# Substitutions in a nanobody against a Planctomycetaceae pyrophosphokinase

The target is 2-amino-4-hydroxy-6-hydroxymethyldihydropteridine pyrophosphokinase from Planctomycetaceae: MLPPSKNRAFLSLGSNIEPDQNLRRAVELLQAYGDVVAVSSAWQSAPVGDTDQANFINAAVLLETPLSAEELKQTAMAQIETDLKRVRDPQNKNAARTIDLDLSLFNDDVLVLDGRTIPDEDILKRPFVAIPLAELEPGYLHPMEKVTLEEIAQRFTLSEWGMVRDVEITLE

The starting binder is a 116-residue nanobody (VHH): QLQLVESGGGLVQAGGSLRLSCTASGSWKLMGWFRQGPGKEREFVAYIIAIGGSTYYADSVKGRFTISRDNAKNTLYLQMNSLKSEDTAVYYCAALALKNSADFVWGKGTRVTVSS

In silico complex, binder last:
């Protein structure tokens, strides 16, 4: 007997190569794997390490899906990064990306997947992860820290991180 | 509502082959196979995305199993070759409908038993 399952996957997205096109396309491709029920604003942030790179644009998506966290990573996330021809610079790990997808939260679970934790540790460390996620569900209670995403996001000073909302990018 | 009917399960010797079929009564955006072995959790086997036809396989079955479709019959096939005792399970056809796709629609399942 297989139980019905409806999972809530909180995905973090980033791009600094044609980010309007690539982020919008990633959101479209995610719809094959469930229901996209919320999408954050697009947020511009300064690139880490390489000052000649374009600013990153970050966003988040809430996907309702019957796929497990492992299935999402192996199928949807891997395929979308392949379809969008993810670009890496072997000389600089923070270099330009057509698309970067990470699974930041999955239901209210605490998981280890391919040596990485869910909840994503970057939620607590990086406002370009925390702030878009907080837009999706500000009252979401972090399963380990026991504070809401809104409370986590409020800990950051946007100007110190060079973060601004990009009003020219629409992610529908 | 979307309904799925599987067939093709049975008893087969290790090293043998079997083909499962699943016919859908309507349109889908993702369709594939899961399985549940004795005392185990459900696990992903393979699926196809309707748009573009991309296929995906669990690592445990890559190179041995092939998923394919016949659009005229709205039917999905799983060709299972080089079967192992670990492949013994109830195999479930599953699909995401075009609408309300946060949950799978499930078939009743078809039992595959691989004997040594």
């Amino acid at each position: 007997m297989l139980p019905p399952s409806k999972n809530r996957a909180f995905l973090s997205l980033g791009s600094n190569i044609e980010p309007d096109q690539n982020l919008r396309r990633a959101v479209e491709l995610l719809q094959a794997y469930g229901d996209v029920v919320a999408v954050s604003s697009a947020w511009q942030s300064a690139p880490v390490g390489d000052t000649d790179q374009a600013n990153f644009i970050n966003a988040a998506v809430l996907l309702e899906t019957p796929l497990s966290a492992e299935e999402l990573k192996q199928t949807a996330m891997a395929q979308i990064e392949t379809d969008l021809k993810r670009v890496r610079d072997p000389q600089n790990k923070n270099a330009a990306r057509t698309i970067d997808l990470d699974l930041s939260l999955f239901n209210d679970d605490v998981l280890v997947l391919d040596g990485r934790t869910i909840p994503d540790e970057d939620i607590l460390k990086r406002p370009f992860v925390a702030i878009p996620l907080a837009e999706l569900e500000p009252g979401y209670l972090h399963p380990m820290e026991k504070v809401t995403l809104e409370e986590i996001a409020q800990r950051f000073t946007l100007s110190e991180w060079g973060m601004v909302r990009d009003v020219e990018i629409t992610l529908e | 509502q979307l309904q799925l009917v599987e067939s093709g399960g049975g008893l087969v010797q290790a090293g043998g082959s079997l083909r499962l079929s699943c016919t859908a009564s309507g349109s889908w955006k993702l369709m594939g196979w899961f399985r549940q072995g004795p005392g185990k959790e459900r696990e992903f086997v393979a699926y196809i995305i309707a748009i573009g036809g991309s296929t995906y396989y669990a690592d445990s079955v890559k190179g041995r199993f092939t998923i394919s479709r016949d659009n005229a019959k709205n039917t999905l096939y799983l060709q299972m070759n080089s079967l192992k005792s670990e492949d013994t399970a109830v195999y479930y056809c599953a699909a995401l409908a075009l609408k309300n796709s946060a949950d799978f629609v499930w078939g009743k399942g078809t039992r595959v038993t691989v004997s040594s």

Residues are numbered sequentially along each chain, without an antibody numbering scheme. All structures and effects on binding described here come from computation, and none has been measured.

The site on the target combines the N-terminal loop, the stretch from Q31 to D35, and a strand, loop and helix running from E64 to Q79. In the starting design, binder residues L30, Y47, I49 and L96 gather around target Y33, while binder R42, Y92 and W106 cover target L2. Binder F44, Y47 and Y56 lie along the helix, and L96 and F104 rest on target P66. Hydrogen bonds link binder K29 to the target backbone, S101 to target D35, and Y47 and Y56 to the helix.

Each candidate is compared with the reference, the best design so far, which at first is the starting design.

## A102P

A102P is predicted to bind far worse than the reference and is dropped. Binder A102 sits against target K6 and E64, but with proline the nanobody cannot be placed reliably. Proline restricts the backbone and removes its amide hydrogen, either of which may disturb this binder loop.

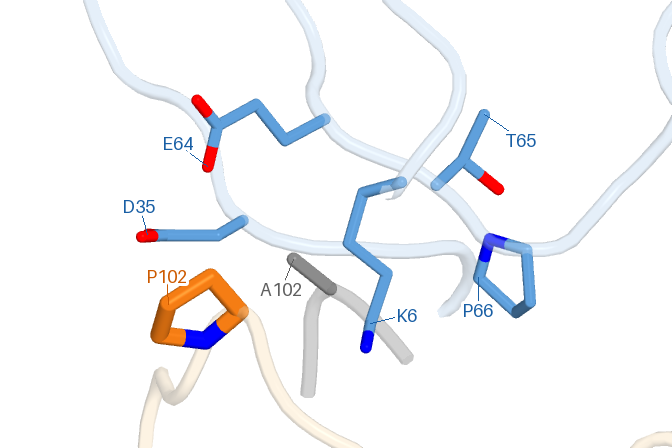
A102P near target K6, D35, E64 and P66, with the old side chain in gray, the new one in orange and target residues in blue. Each close-up shows one of several predicted models, with close polar atoms joined by dashes; the description keeps to bonds found in a majority of the models.

## D103E

D103E comes out ahead in the prediction and becomes the reference. Binder D103 only grazes target S5, K6 and P66, whereas glutamate settles against target P4. Binder S101 also gains a hydrogen bond to the backbone of target G34. Since the charge is unchanged, the benefit probably comes from the reach of one extra methylene.

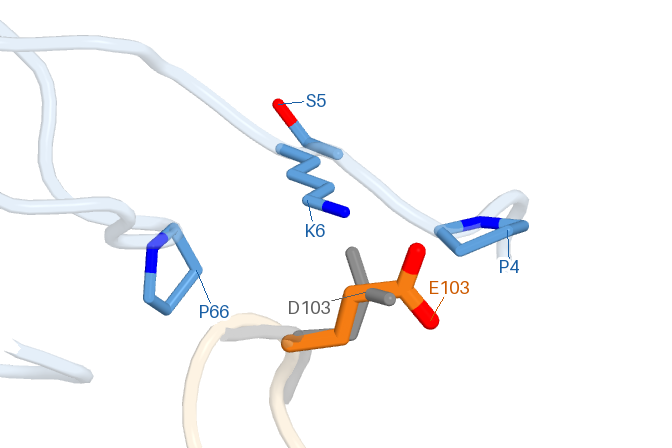
D103E beside target P4, S5, K6 and P66.

## Y47Q

With Y47Q, the candidate scores far below the reference, so tyrosine stays. In the reference, binder Y47 lies against target L67 and T75 and hydrogen-bonds to T75. Glutamine can also form hydrogen bonds, yet it yields no dependable complex, which suggests that the broad aromatic ring is what matters here.

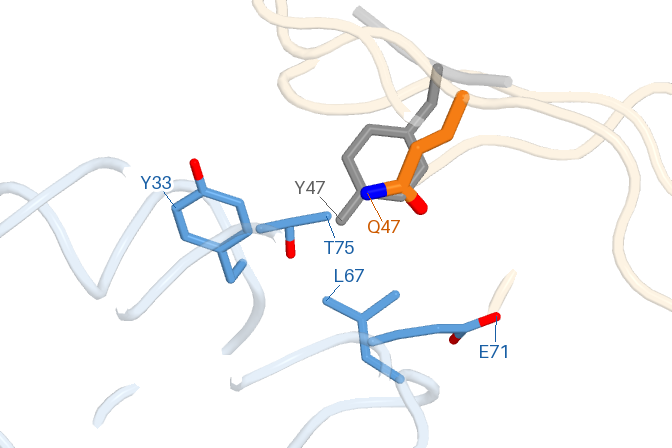
Y47Q with target Y33, L67, E71 and T75.

## A102G

The A102G candidate is expected to be a much weaker binder and is set aside. Binder A102 touches target K6 and E64, and its backbone hydrogen-bonds to target D35. With glycine, the binding arrangement becomes uncertain. Together with the proline result, this suggests that the loop needs both alanine's small methyl group and its ordinary backbone preferences.

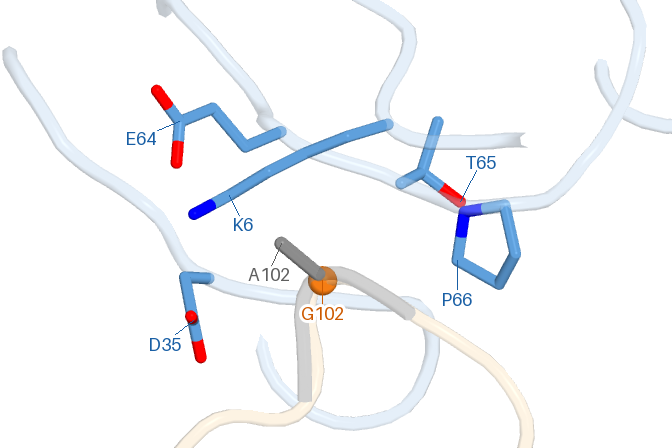
A102G near target K6, D35, E64 and P66.

## K29W

K29W falls far behind in the prediction and is not kept. Binder K29 rests on target A32 and donates hydrogen bonds to the backbone of Q31 and G34. These lie at the end of a helix, where exposed carbonyls generally welcome a positive charge. Tryptophan is bulky and neutral, which may be why no convincing complex emerges.

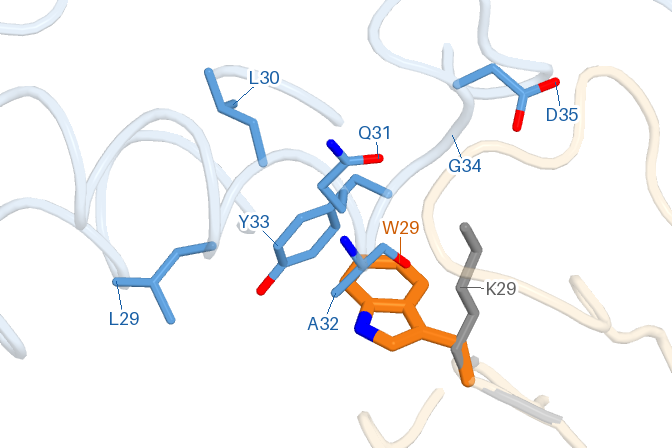
K29W, laid onto the earlier design's pose, against target residues L29 to D35.

## K29T

K29T is predicted to bind much worse, leaving the reference unchanged. The nanobody has no reliable placement even with this small side chain, so bulk alone is an unlikely explanation. Threonine is uncharged and probably too short to reach the target Q31 and G34 carbonyls that lysine engages.

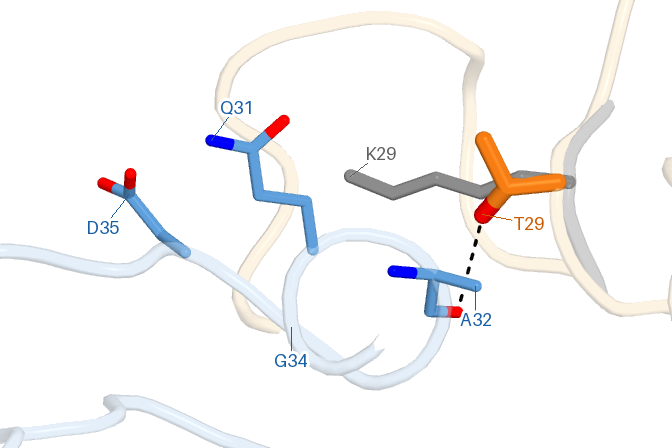
K29T facing target Q31, A32, G34 and D35.

## K29F

The K29F candidate scores far below the reference, and lysine is retained. Phenylalanine could in principle cover target A32, but its side chain cannot donate the hydrogen bonds, and the modelled complex is unreliable. The common loss in these replacements appears to be an amino group on a long, slender chain.

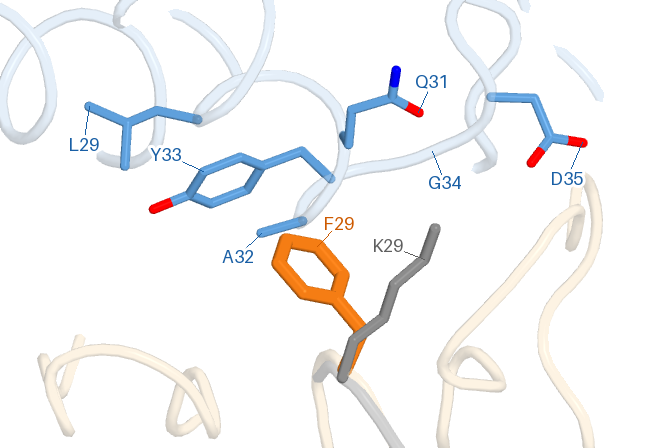
K29F, laid onto the earlier design's pose, near target Q31, A32, Y33 and G34.

## S101D

S101D comes out far behind in the prediction and is discarded. Binder S101 hydrogen-bonds to the backbone of target G34 and, through both side chain and backbone, to target D35. Aspartate gives no well-defined complex. It is larger, lacks the hydroxyl donor and may also be repelled by D35.

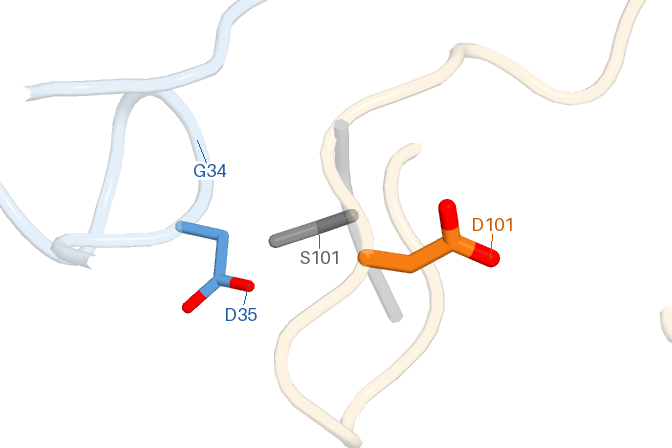
S101D next to target G34 and D35.

## L98A

L98A is predicted to bind better and is carried forward. Neither leucine nor alanine at this binder position keeps a lasting contact with the target. Elsewhere, binder F44 loses its contact with target E71, and binder S101 loses hydrogen bonds to target G34 and D35. The contacts do not explain the gain.

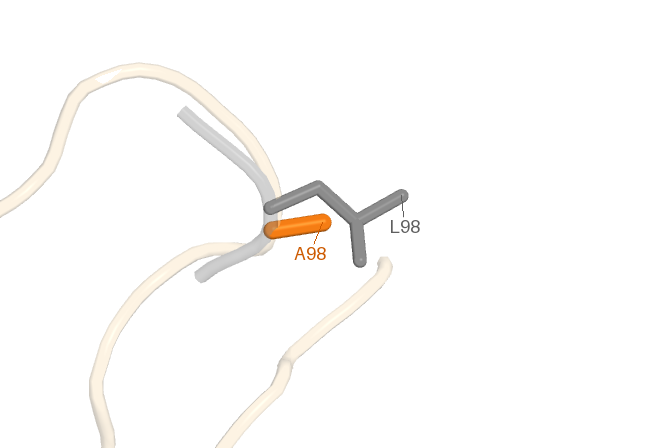
L98A, with no target residue close enough to be drawn.

## S101L

With S101L, the nanobody is expected to be a far weaker binder, so serine stays. Binder S101 now only brushes target G34 and D35, yet leucine leaves the nanobody without a trustworthy placement. As with aspartate, the loop may have little room for a larger residue, or may depend on the hydroxyl for its shape.

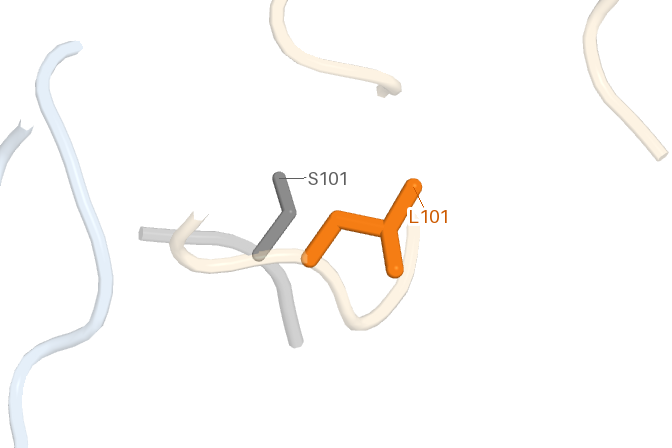
S101L, with no target residue near enough to appear.

## Y56Q/A102R

Y56Q/A102R scores far below the reference, and neither substitution is kept. In the reference, binder Y56 lies on target T75 and hydrogen-bonds to Y33 and Q79, while binder A102 meets target K6 and E64. The pair gives no credible complex. Losing the ring or crowding the alanine's space could each be responsible, and the effects cannot be separated.

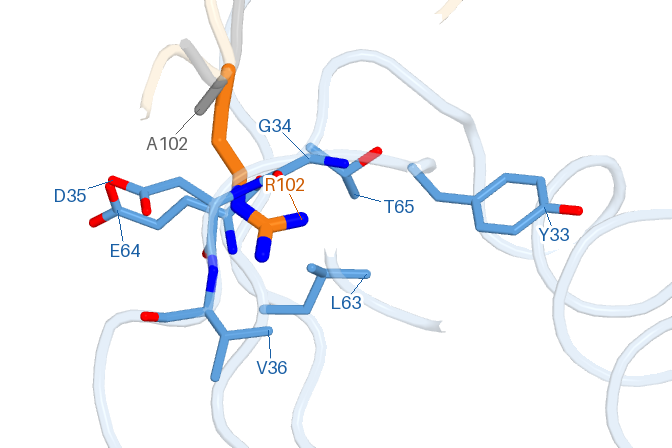
A102R, laid onto the earlier design's pose, among target Y33 to V36 and L63 to T65.

## K29R/S54K

K29R/S54K is predicted to bind far worse and is dropped. Binder K29 holds the backbone of target Q31 and G34, while binder S54 lies just within reach of target Q79. After the change, the binding arrangement is unresolved. Arginine keeps the charge but may fit the carbonyls poorly, although the new lysine at position 54 could also be the cause.

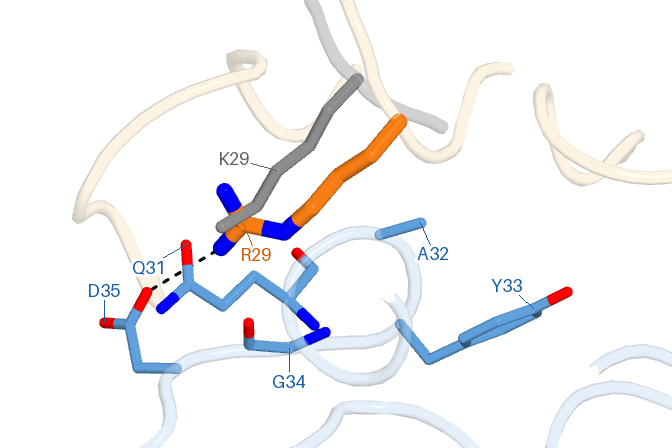
K29R beside target residues Q31 to D35.

## N100R

N100R scores above the reference and takes its place. Binder N100 makes only marginal contact with target D35, whereas arginine lies against it and forms a salt bridge. Binder F44 also regains its contact with target E71. A long, positive side chain plausibly suits this acidic spot.

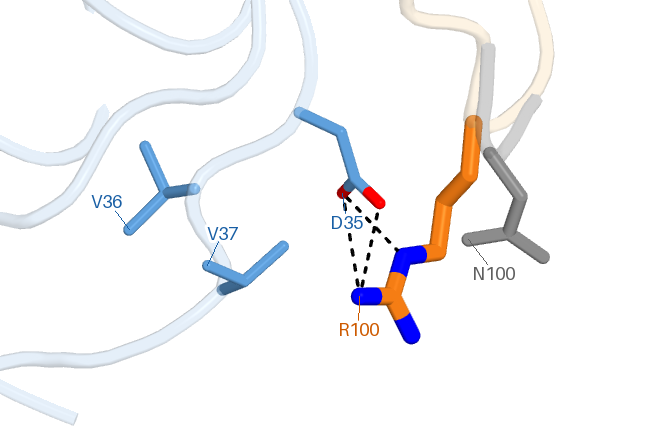
N100R with target D35, V36 and V37.

## Y47F/S54T

The Y47F/S54T candidate is expected to be a stronger binder, and both substitutions are carried forward. Binder F47 stays against target L67 but gives up tyrosine's packing and hydrogen bond with T75. Binder T54, with its added methyl group, rests on target Q79, which serine hardly reaches. Binder F34 gains a contact with target E71.

Neither substitution can take the credit alone. Set beside Y47Q, however, the result suggests that position 47 needs its ring more than its hydroxyl.

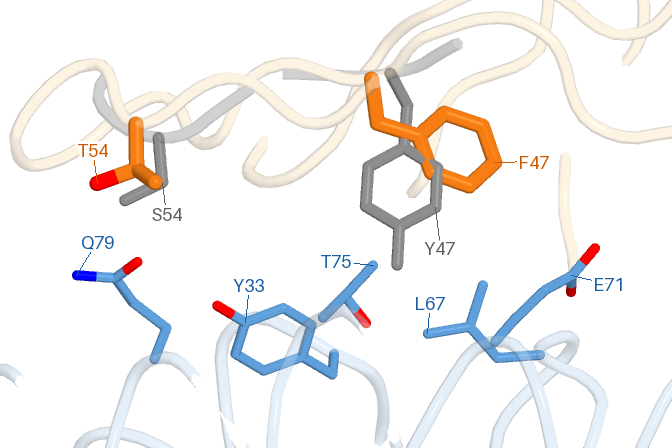
Y47F/S54T with target Y33, L67, E71, T75 and Q79.

## L30I

L30I comes out far behind in the prediction, so leucine stays. Binder L30 sits against target Y33, and isoleucine keeps that contact while adding target L67. However, binder Y56 loses its hydrogen bond to target Y33, binder L96 loses contact with the same ring, and binder F34 parts from target E71. Branching closer to the backbone may shift the neighbouring residues enough to outweigh the new contact.

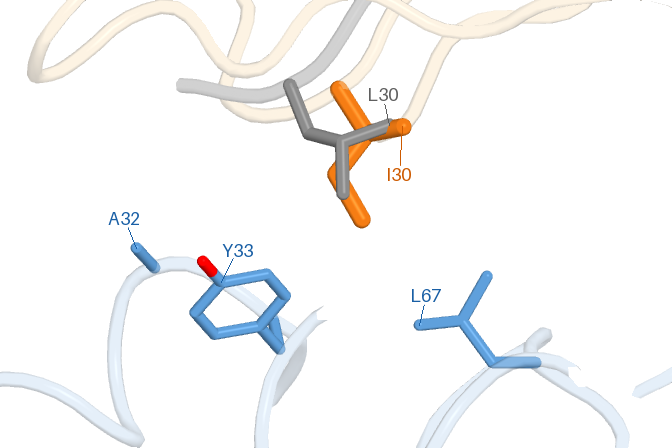
L30I against target A32, Y33 and L67.

## R100Y

R100Y is predicted to bind worse and is not adopted. In this reference, binder R100 only skims target D35, as does tyrosine. Binder S101 loses a backbone-to-backbone hydrogen bond that it makes with D35 in the reference, while binder Y56 gains hydrogen bonds to target Q79 and the T75 backbone. Removing the positive charge near D35 may be the cost, since charges attract even without close contact.

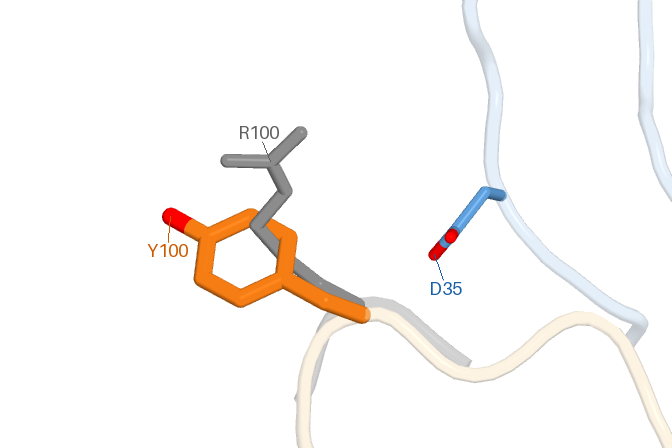
R100Y near target D35.

## Y56L

Y56L comes out ahead in the prediction and becomes the reference. Leucine at this binder position keeps tyrosine's packing against target Y33, T75 and Q79, without the hydrogen bond to Y33. Binder R42 gains a salt bridge with target E71 and a hydrogen bond to the P66 backbone, and binder F44 moves from target E71 to Q74. Binder F47 loses contact with target L67, and binder S101 loses its backbone bond to target D35. The smaller side chain may let the nanobody settle differently against the helix.

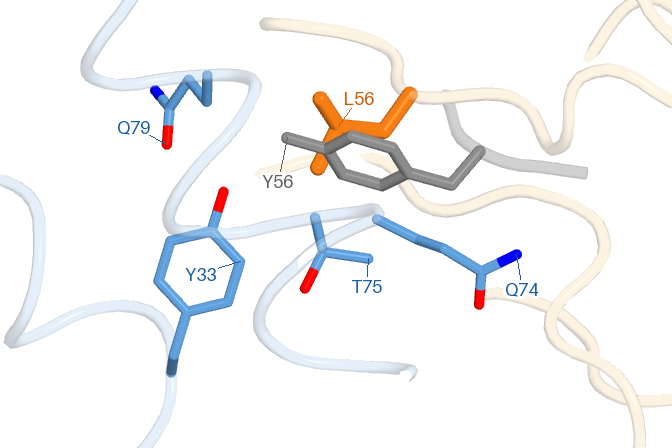
Y56L with target Y33, Q74, T75 and Q79.

## The final design: Y47F/S54T/Y56L/L98A/N100R/D103E

The best design overall is: QLQLVESGGGLVQAGGSLRLSCTASGSWKLMGWFRQGPGKEREFVAFIIAIGGTTLYADSVKGRFTISRDNAKNTLYLQMNSLKSEDTAVYYCAALAAKRSAEFVWGKGTRVTVSS

It is predicted to bind far better than the starting design, and its interface is modelled with confidence.

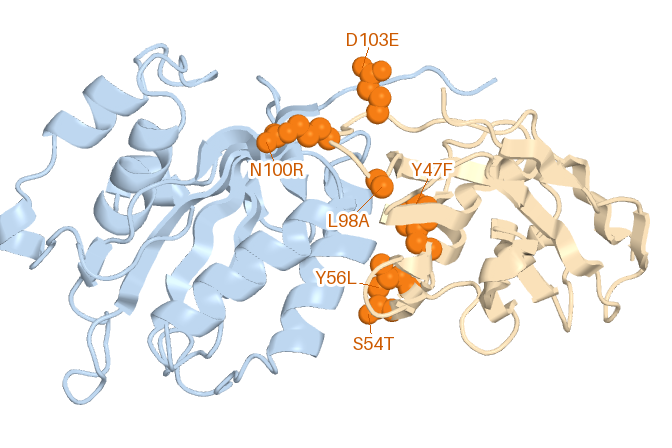
The whole final complex, with the target in pale blue, the binder in pale orange and the side chains that differ from the start as orange spheres.

## What this target wants from a binder

The predictions favor a largely nonpolar centre. Binder L30, I49, L56 and L96 surround target Y33, binder F44 and F47 meet target T75, and binder F104 covers target P66 and L67. Binder Y92 and W106 rest on target L2, although no candidate tests them. An aromatic ring is favored at binder position 47, with phenylalanine doing well alongside T54, and leucine is preferred to tyrosine at 56.

Around that centre, the predictions favor lysine at binder position 29 for the target's backbone carbonyls, arginine at 100 for target D35, and glutamate over aspartate at 103. Binder R42 pairs with target E71 in the final model. Small residues suit three other loop positions: alanine at 98, serine at 101 and alanine at 102.

The changes to avoid, on these predictions, are neutral replacements for K29, glutamine at 47, tyrosine in place of R100, larger residues at 101, and glycine or proline at 102. Even the conservative swap of leucine for isoleucine at 30 carries a large predicted cost.